A tryptophan projecting from a helix is the most distinctive residue of the site examined here, on a DUF1876 domain-containing protein from Rhodoblastus sp. Beside that helix lay a set of strands bearing both polar and nonpolar side chains. The binder was an antibody Fv, with residues numbered sequentially along each chain.

Target sequence: MALFHMQIVAPDGRDPTECQAELASSRDVWRWIEHVVLRDAHRDGTIRVRDARGDVVVLTGARAARACAIARRTGDALERLAIAV

Starting heavy and light chains: VH: QVQLVQSGAEVKKPGSSVKVSCKTSGGTFDYNTLNWVRQAPGQGPEWMGRVLPIFDSTNYAQKFQGRITITADKSTSTAYMELSSLTSEDTAIYYCARLNNFDYSSARDYWGQGTLVTVSS VL: QSVLTQPPSASGTPGQRVTISCSGSSSNIGSLYVNWYQHLPGTAPKLLMSSGNKRASGVPARFSGSKSGTSASLAISGLRSEDEADYYCASYDSSLSAYVFGGGTKLTVL

Here is the predicted structure of the unmutated complex.
């Protein structure tokens, strides 16, 4: 088990939403993100996940992550992370 | 605002079990780890275990292995901690909590109000 | 005993500065963070300091903290009678995959 922190920052940069979890592996980080973006379908902004050392392990746009999660769930392979720029 | 609301105080006999509930309001139940911590009279806080609801994954302190079960009901945003084979040494206030251990966050924990469990014959 | 070691007691007079130490290991404080809690009877532990030196919301500036190596320190300046309480350090221990609390320090204000 390893500690991870997710921050979701709205496009205006105010009042970030924060979550913490112990996950079995870094592979579970993407499953964790998928649950968030699929449960909060209208969520926008930037998702940043840090490991216990403070290193950023995922940085993605919430809309792009949701699109990838939907594609993965409909049988499409999730081949790459989408980064909103 | 995240709030954690626990079930009421209980009086139990030795050898029995107790099940304490913790309802989360204000969102984010599914994807946050929820911890259980107890504090016995004259002692410091003691971490008992955790659950991550979205994966139904649990981890227990070694001391409680075999006596503790933590579950989560995502449909009601409610977690449960059940402790079996109670003794008088289990008399304590039991808390659910979202603990912060990152320097990046807003330096905020969320704690339930506590549930007093008294074990006496 | 406790994974994190604290002195069992500390004392001071009003206006003084007192410090409370916490000694851990490379699997907790040394690699992660340390939090400090104030505990008053009949209440949940109250978060005072996060990450060793970040004050929680509503905590007076006279509370400060530091972390060095595998150890941490909580300092209370301008000591007040209301500061009389139990103080606990806490961390996550990666080797145990568990949260750990110190044994606590009972602060007496003389």
């Amino acid at each position: 088990m390893a500690l991870f922190h997710m921050q979701i920052v709205a496009p205006d940069g105010r009042d970030p939403t924060e979550c913490q979890a112990e996950l079995a592996s870094s592979r579970d980080v993407w499953r964790w993100i998928e649950h968030v973006v699929l449960r909060d379908a209208h969520r926008d902004g930037t998702i940043r996940v840090r490991d216990a050392r403070g290193d950023v392990v995922v940085l993605t746009g919430a809309r792009a992550a949701r699109a990838c999660a939907i594609a993965r769930r409909t049988g499409d392979a999730l081949e790459r992370l989408a980064i909103a720029v | 605002q995240v709030q954690l609301v626990q079930s009421g105080a209980e009086v139990k006999k030795p050898g029995s079990s107790v099940k304490v509930s913790c309802k989360t309001s204000g969102g984010t139940f599914d994807y946050n780890t929820l911890n259980w911590v107890r504090q016995a009279p004259g002692q410091g806080p003691e971490w008992m275990g955790r659950v991550l609801p979205i994966f139904d994954s649990t981890n227990y302190a070694q001391k409680f292995q075999g006596r503790i079960t933590i579950t989560a009901d995502k449909s009601t945003s409610t977690a449960y901690m059940e402790l079996s084979s109670l003794t008088s040494e289990d008399t304590a206030i039991y808390y659910c909590a979202r603990l912060n251990n990152f320097d990046y966050s807003s330096a905020r924990d969320y704690w339930g109000q506590g549930t007093l469990v008294t074990v006496s014959s | 005993q406790s994974v994190l070691t604290q002195p069992p007691s500390a004392s001071g007079t009003p206006g003084q500065r007192v410090t409370i130490s916490c000694s851990g290991s490379s699997s907790n404080i040394g690699s992660l963070y340390v939090n400090w809690y104030q505990h008053l009877p009949g209440t949940a532990p109250k978060l005072l300091m996060s990450s060793g030196n970040k004050r929680a919301s509503g905590v007076p500036a006279r509370f400060s903290g530091s972390k060095s190596g595998t150890s941490a320190s909580l300092a209370i300046s301008g000591l007040r009678s209301e500061d009389e309480a139990d103080y606990y350090c806490a961390s996550y221990d990666s080797s145990l995959s568990a949260y750990v609390f110190g044994g606590g320090t009972k602060l007496t204000v003389l």

All structures were computed, and every statement about binding is a prediction from a modeled interface rather than a measurement. Each mutant was made from, and compared with, the best design so far, called the template.

## Mutant 1: heavy 32 and 100

Leucine in place of heavy Asn32, with glutamine in place of heavy Asn100, seemed highly unfavorable to predicted binding. In the starting design, Asn32 had rested against target Cys19 and hydrogen-bonded to the backbone of target Gln20, to which Asn100 also bonded. The mutant could not be placed reliably on the target, so neither swap could be blamed individually.

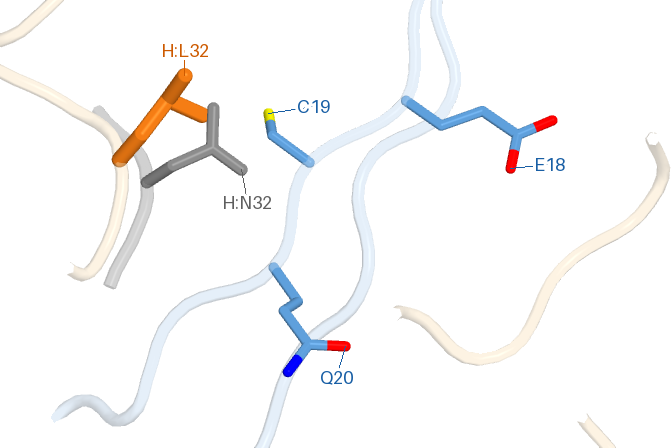
Leucine in place of heavy Asn32 near target Glu18, Cys19 and Gln20, with the old side chain gray, the new one orange and target residues blue. These views use one predicted model apiece and draw its polar contacts as dashes; the description keeps to bonds found in a majority of the models.

## Mutant 2: heavy 33

With aspartate in place of heavy Thr33, the modeled target was engaged better than by the template. Both residues hydrogen-bonded to the backbone of target Gln20 and Glu22, but aspartate also lay against Ala21. Heavy Asn59 gained a bond to target Glu22, heavy Asn100 lost its bond, and heavy Tyr31 traded target Cys19 for His35 and Arg39. A closer fit along the strand may explain the gain. This mutant became the template.

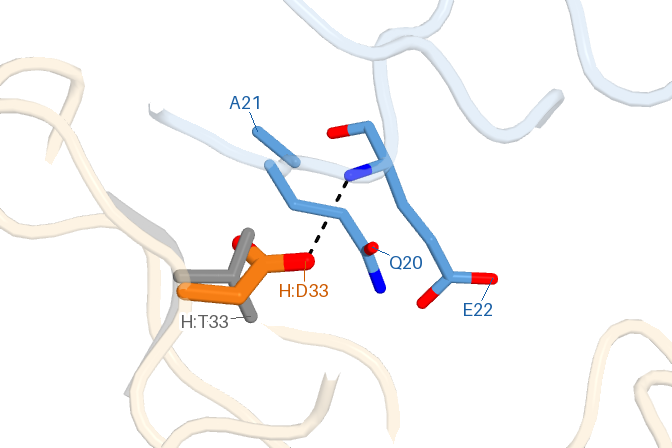
Aspartate in place of heavy Thr33, beside target Gln20, Ala21 and Glu22.

## Mutant 3: heavy 31 and 50

In silico, phenylalanine in place of heavy Tyr31 and glutamine in place of heavy Arg50 lowered affinity sharply. Tyr31 had lain along the target helix, and Arg50 had formed a salt bridge with target Glu22. No dependable pose emerged. Losing that charge pair was a plausible cause, though it was not separated from losing the tyrosine hydroxyl.

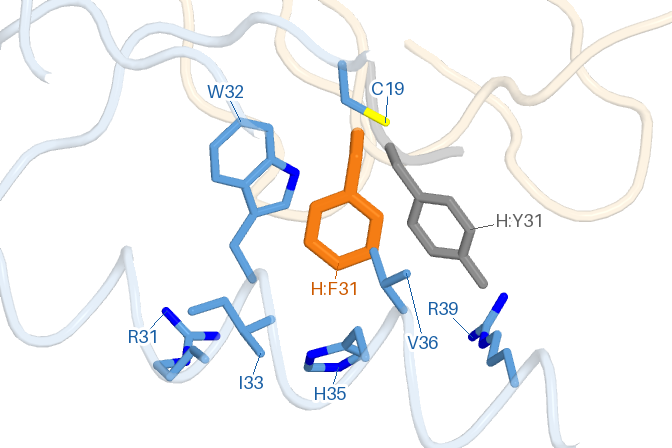
Phenylalanine in place of heavy Tyr31, laid onto the template's pose, with target Cys19, Trp32, His35, Val36 and Arg39.

## Mutant 4: heavy 31 and light 92

Glycine in place of heavy Tyr31, with tryptophan in place of light Tyr92, was predicted to be strongly affinity-reducing. Glycine kept the backbone hydrogen bond to target Trp32 but had no side chain to cover His35, Val36 and Arg39. Tryptophan preserved the contacts with target Glu22 and added Leu3, while heavy Leu99 and light Tyr99 lost bonds to target Gln20. The uncovered helix was the likelier, though unproven, cause.

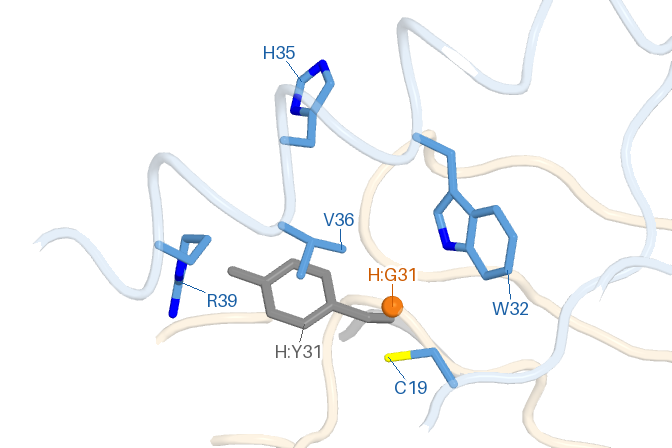
Glycine in place of heavy Tyr31, facing target Cys19, Trp32, His35, Val36 and Arg39.

## Mutant 5: heavy 33

Serine in place of heavy Asp33 appeared unfavorable to binding in the model. Like the original threonine, it made the hydrogen bonds to the backbone of target Gln20 and Glu22 but missed Ala21. Since all three residues shared those bonds, aspartate's advantage probably came from its additional contact.

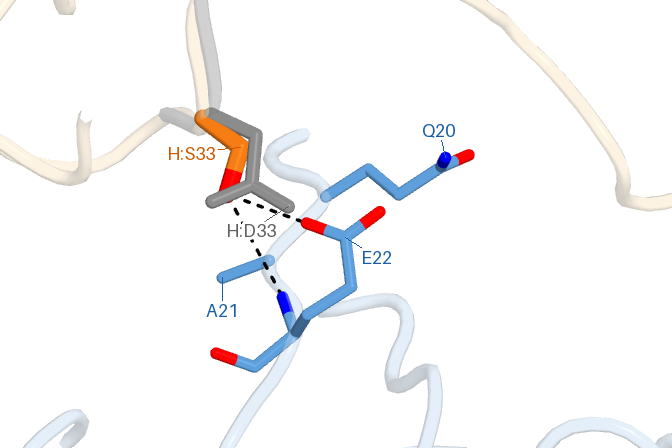
Serine in place of heavy Asp33, beside target Gln20, Ala21 and Glu22.

## Mutant 6: heavy 32 and 33

With glutamine in place of heavy Asn32 and tyrosine in place of heavy Asp33, predicted engagement was far poorer than the template's. The original pair had gripped the target strand from Cys19 to Glu22, and the mutant had no trustworthy binding position. Larger side chains may not have fitted where the two backbones ran so close.

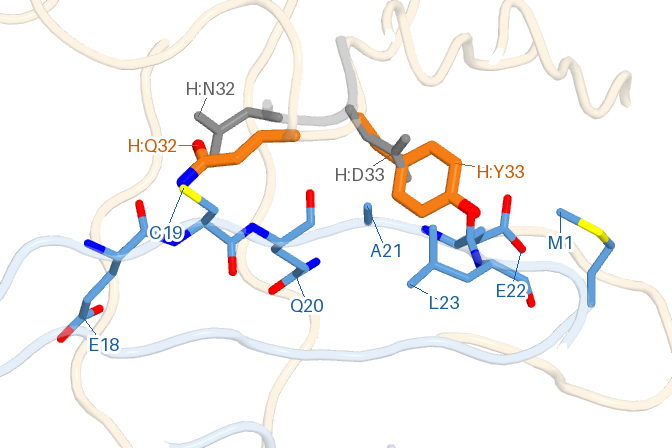
Glutamine and tyrosine in place of heavy Asn32 and Asp33, laid onto the template's pose, with target Met1 and Glu18 through Leu23.

## Mutant 7: heavy 30 and light 32

Tyrosine in place of heavy Asp30, with asparagine in place of light Leu32, improved computed affinity. The salt bridge to target Arg39 gave way to a hydrogen bond and close packing, as suits an aromatic ring beside arginine. Light Asn32 only grazed target Ala52, which leucine had rested against. Heavy Arg98 gained a bond to the target Glu18 backbone, heavy Asn32 settled against Gln20, and heavy Tyr31 exchanged His35 for Cys19. Credit could not be divided, and both swaps were carried forward.

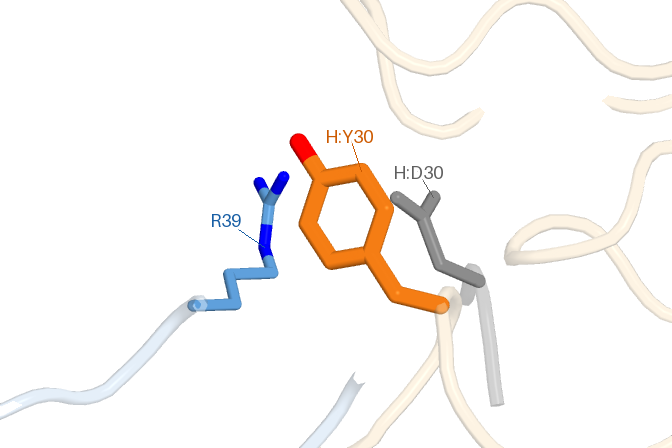
Tyrosine in place of heavy Asp30, next to target Arg39.

## Mutant 8: heavy 54 and light 99

For the modeled complex, proline in place of heavy Ile54 with methionine in place of light Tyr99 was an affinity-reducing change. Proline still touched target His35. Methionine, however, held no lasting contact, whereas the tyrosine had met target Leu3 and hydrogen-bonded to Gln20. That loss offered the simpler explanation, although proline might also have strained its loop.

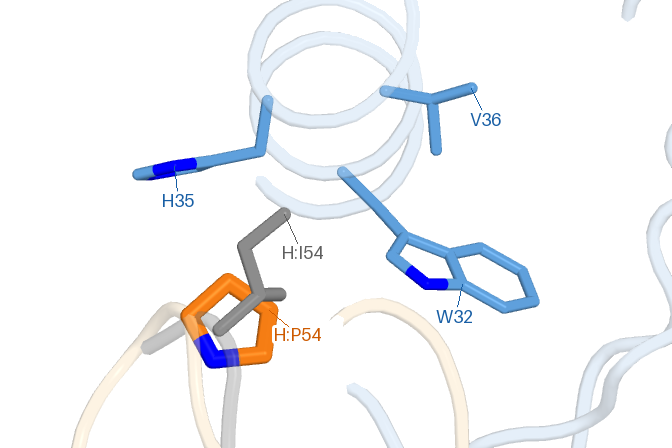
Proline in place of heavy Ile54, near target Trp32, His35 and Val36.

## Mutant 9: heavy 32 and 102

Proline in place of heavy Asn32, together with leucine in place of heavy Phe102, seemed very damaging to predicted binding. Phe102 had spread across target Leu3, Phe4, His5, Gln20, Asp51 and Ala52. The mutant's placement was too uncertain to interpret. Proline could not donate asparagine's hydrogen bond and leucine offered less surface than a ring, so either might have been responsible.

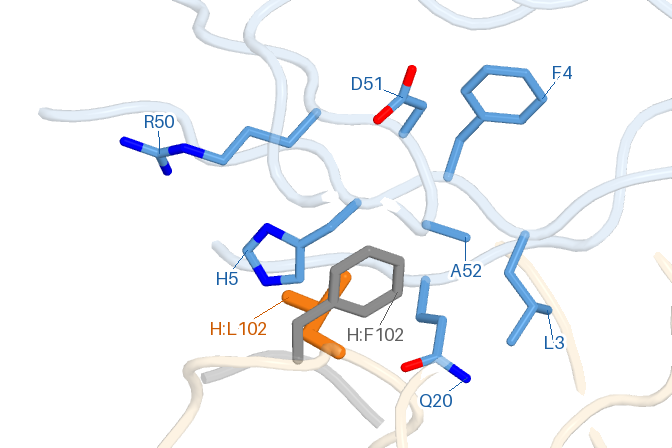
Leucine in place of heavy Phe102, laid onto the template's pose, with target Leu3, Phe4, His5, Gln20, Arg50, Asp51 and Ala52.

## Mutant 10: heavy 30 and light 92

With aspartate in place of heavy Tyr30 and arginine in place of light Tyr92, the modeled target was engaged about as well as before. Aspartate restored the salt bridge to target Arg39. Arginine kept target Leu3, gave up Met1 and Ala2, and formed a salt bridge with Glu22, while heavy Arg50 and Asn59 lost their salt bridge and hydrogen bond, respectively, to that glutamate. One arginine apparently displaced another as its partner. The template was retained.

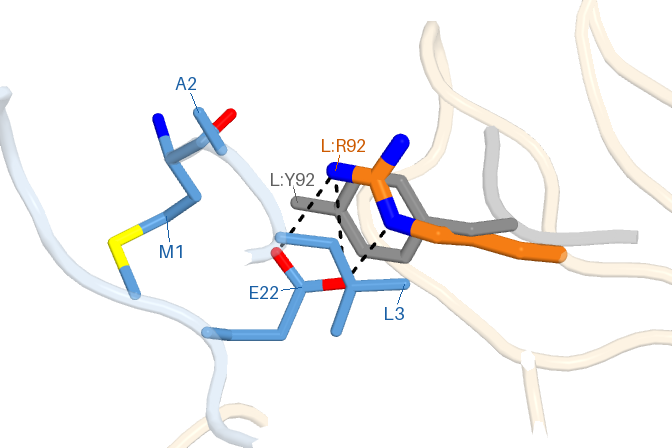
Arginine in place of light Tyr92, with target Met1, Ala2, Leu3 and Glu22.

## Mutant 11: heavy 32

In silico, leucine in place of heavy Asn32, this time alone, caused a steep decline in affinity. Leucine is similar in size but lacks the amide that bonded to the target Gln20 backbone, and it made no persistent contact. Heavy Tyr30, Tyr31 and Asp33 also lost hydrogen bonds, to target Arg39, Trp32 and Gln20 respectively. Asn32 therefore appeared to hold the whole loop in register.

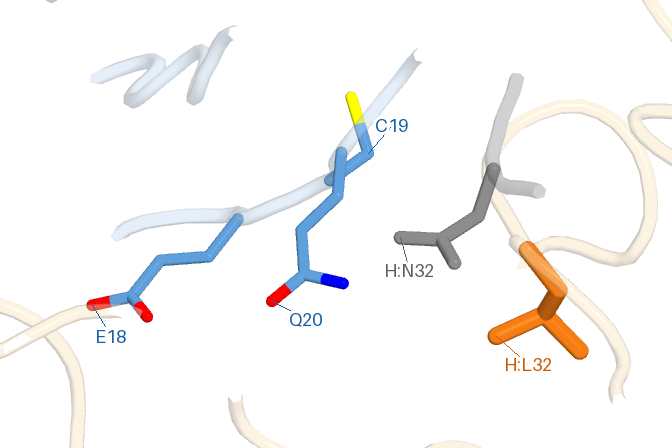
Leucine in place of heavy Asn32, near target Glu18, Cys19 and Gln20.

## Mutant 12: heavy 30 and light 92

Threonine in place of both heavy Tyr30 and light Tyr92 was predicted to reduce affinity. Heavy Thr30 still touched target Arg39 but without a hydrogen bond. Light Thr92 scarcely reached target Glu22, whereas tyrosine had spanned Met1, Ala2, Leu3 and Glu22. Heavy Asn59 and Asn101 also lost hydrogen bonds. Threonine was probably too short at one or both positions.

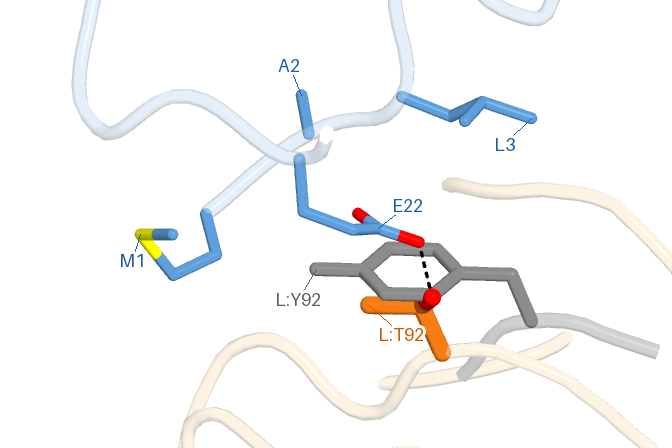
Threonine in place of light Tyr92, with target Met1, Ala2, Leu3 and Glu22.

## Mutant 13: light 97

Glycine in place of light Ser97 seemed inconsequential for predicted binding. Serine had leaned on target Met1, while glycine merely brushed Glu22. Heavy Arg98 also lost its bond to the target Glu18 backbone, suggesting that these contacts contributed little. The template kept its serine.

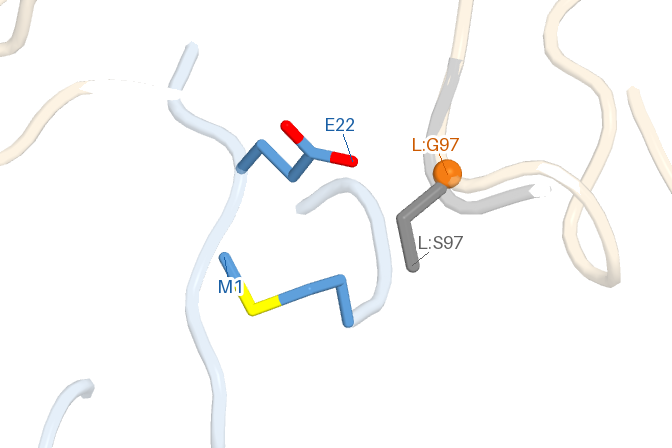
Glycine in place of light Ser97, near target Met1 and Glu22.

## Mutant 14: heavy 31 and 102

With phenylalanine in place of heavy Tyr31 and lysine in place of heavy Phe102, computed engagement was much worse. Phe31 kept the bond to target Trp32 and still covered the helix. Lysine retained only target His5 from the ring's broad footprint and brought a positive charge close to target Arg50. Heavy Asn101 also loosened its hold on target Gln20. Lost packing and repulsion made lysine the likelier cause.

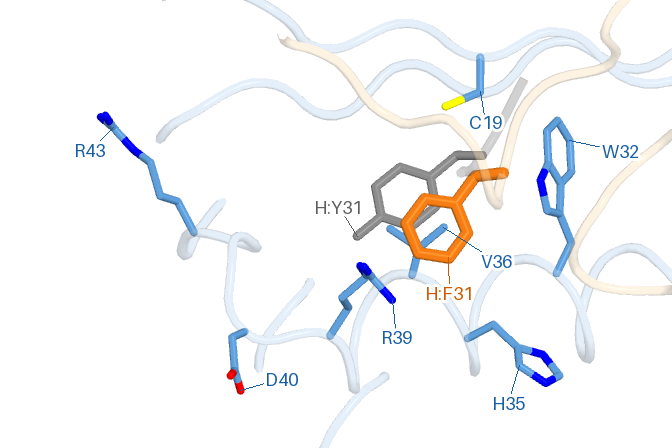
Phenylalanine in place of heavy Tyr31, with target Cys19, Trp32, His35, Val36, Arg39, Asp40 and Arg43.

## Mutant 15: heavy 55 and 57

Leucine in place of heavy Phe55, with threonine in place of heavy Ser57, raised affinity in silico. Leucine stayed against target Arg31, Trp32 and His35 but no longer reached Leu23. Neither residue at heavy 57 touched the target consistently, and heavy Asn59 drew against target Glu22. These contacts did not clearly explain the gain. Both swaps entered the template.

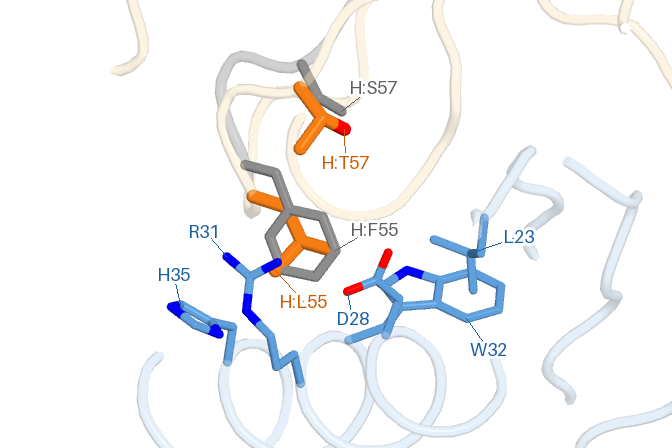
Leucine and threonine in place of heavy Phe55 and Ser57, with target Leu23, Asp28, Arg31, Trp32 and His35.

## Mutant 16: heavy 32 and 104

For the modeled complex, methionine in place of heavy Asn32 with phenylalanine in place of heavy Tyr104 was a severely affinity-reducing change. Phe104 stayed on target His5 and Arg50 and added Gly54, but lacked the hydrogen bond to Arg50. Methionine lost asparagine's contacts, and heavy Tyr31 and Asp33 lost backbone bonds to target Trp32 and Gln20. The resemblance to mutant 11 pointed to heavy 32.

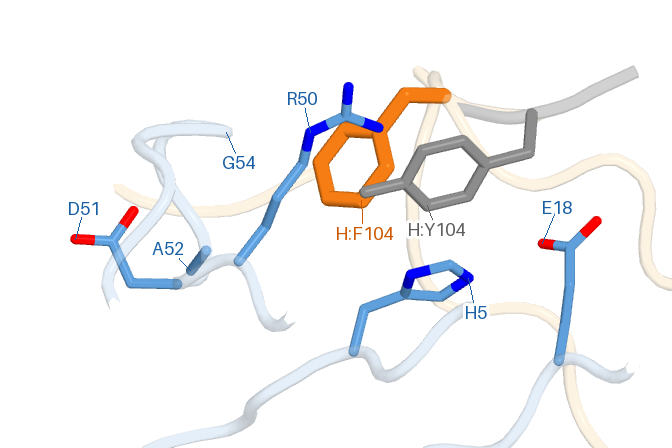
Phenylalanine in place of heavy Tyr104, with target His5, Glu18, Arg50, Asp51, Ala52 and Gly54.

## The resulting design

Mutant 15 was the best design overall, with a confidently modeled interface and far better predicted binding than the start. It carried heavy Tyr30, Asp33, Leu55 and Thr57, and light Asn32.

Final heavy and light chains: VH: QVQLVQSGAEVKKPGSSVKVSCKTSGGTFYYNDLNWVRQAPGQGPEWMGRVLPILDTTNYAQKFQGRITITADKSTSTAYMELSSLTSEDTAIYYCARLNNFDYSSARDYWGQGTLVTVSS VL: QSVLTQPPSASGTPGQRVTISCSGSSSNIGSNYVNWYQHLPGTAPKLLMSSGNKRASGVPARFSGSKSGTSASLAISGLRSEDEADYYCASYDSSLSAYVFGGGTKLTVL

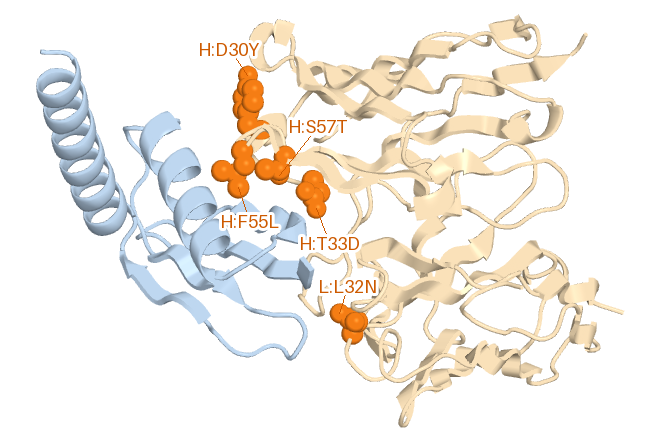
The final complex, with the target pale blue, the binder pale orange and side chains that differ from the start as orange spheres.

The predictions favored, above all, short polar residues bonding to the target strand from Cys19 to Glu22. Every mutant lacking heavy Asn32 fared far worse, and aspartate outperformed threonine and serine at heavy 33.

Evidence elsewhere came mostly from paired swaps. On the target helix, it favored an aromatic residue at heavy 31, nonpolar residues at heavy 54 and 55, and a hydrogen-bonding or acidic partner for Arg39 at heavy 30. On the strands, it favored phenylalanine at heavy 102, tyrosine at light 99, a long polar or aromatic side chain at light 92, and an arginine such as heavy Arg50 facing target Glu22. The models argued against nonpolar residues at heavy 32, added bulk along that strand, stripping away the interface rings at heavy 31 and 102, and positive charge beside target Arg50.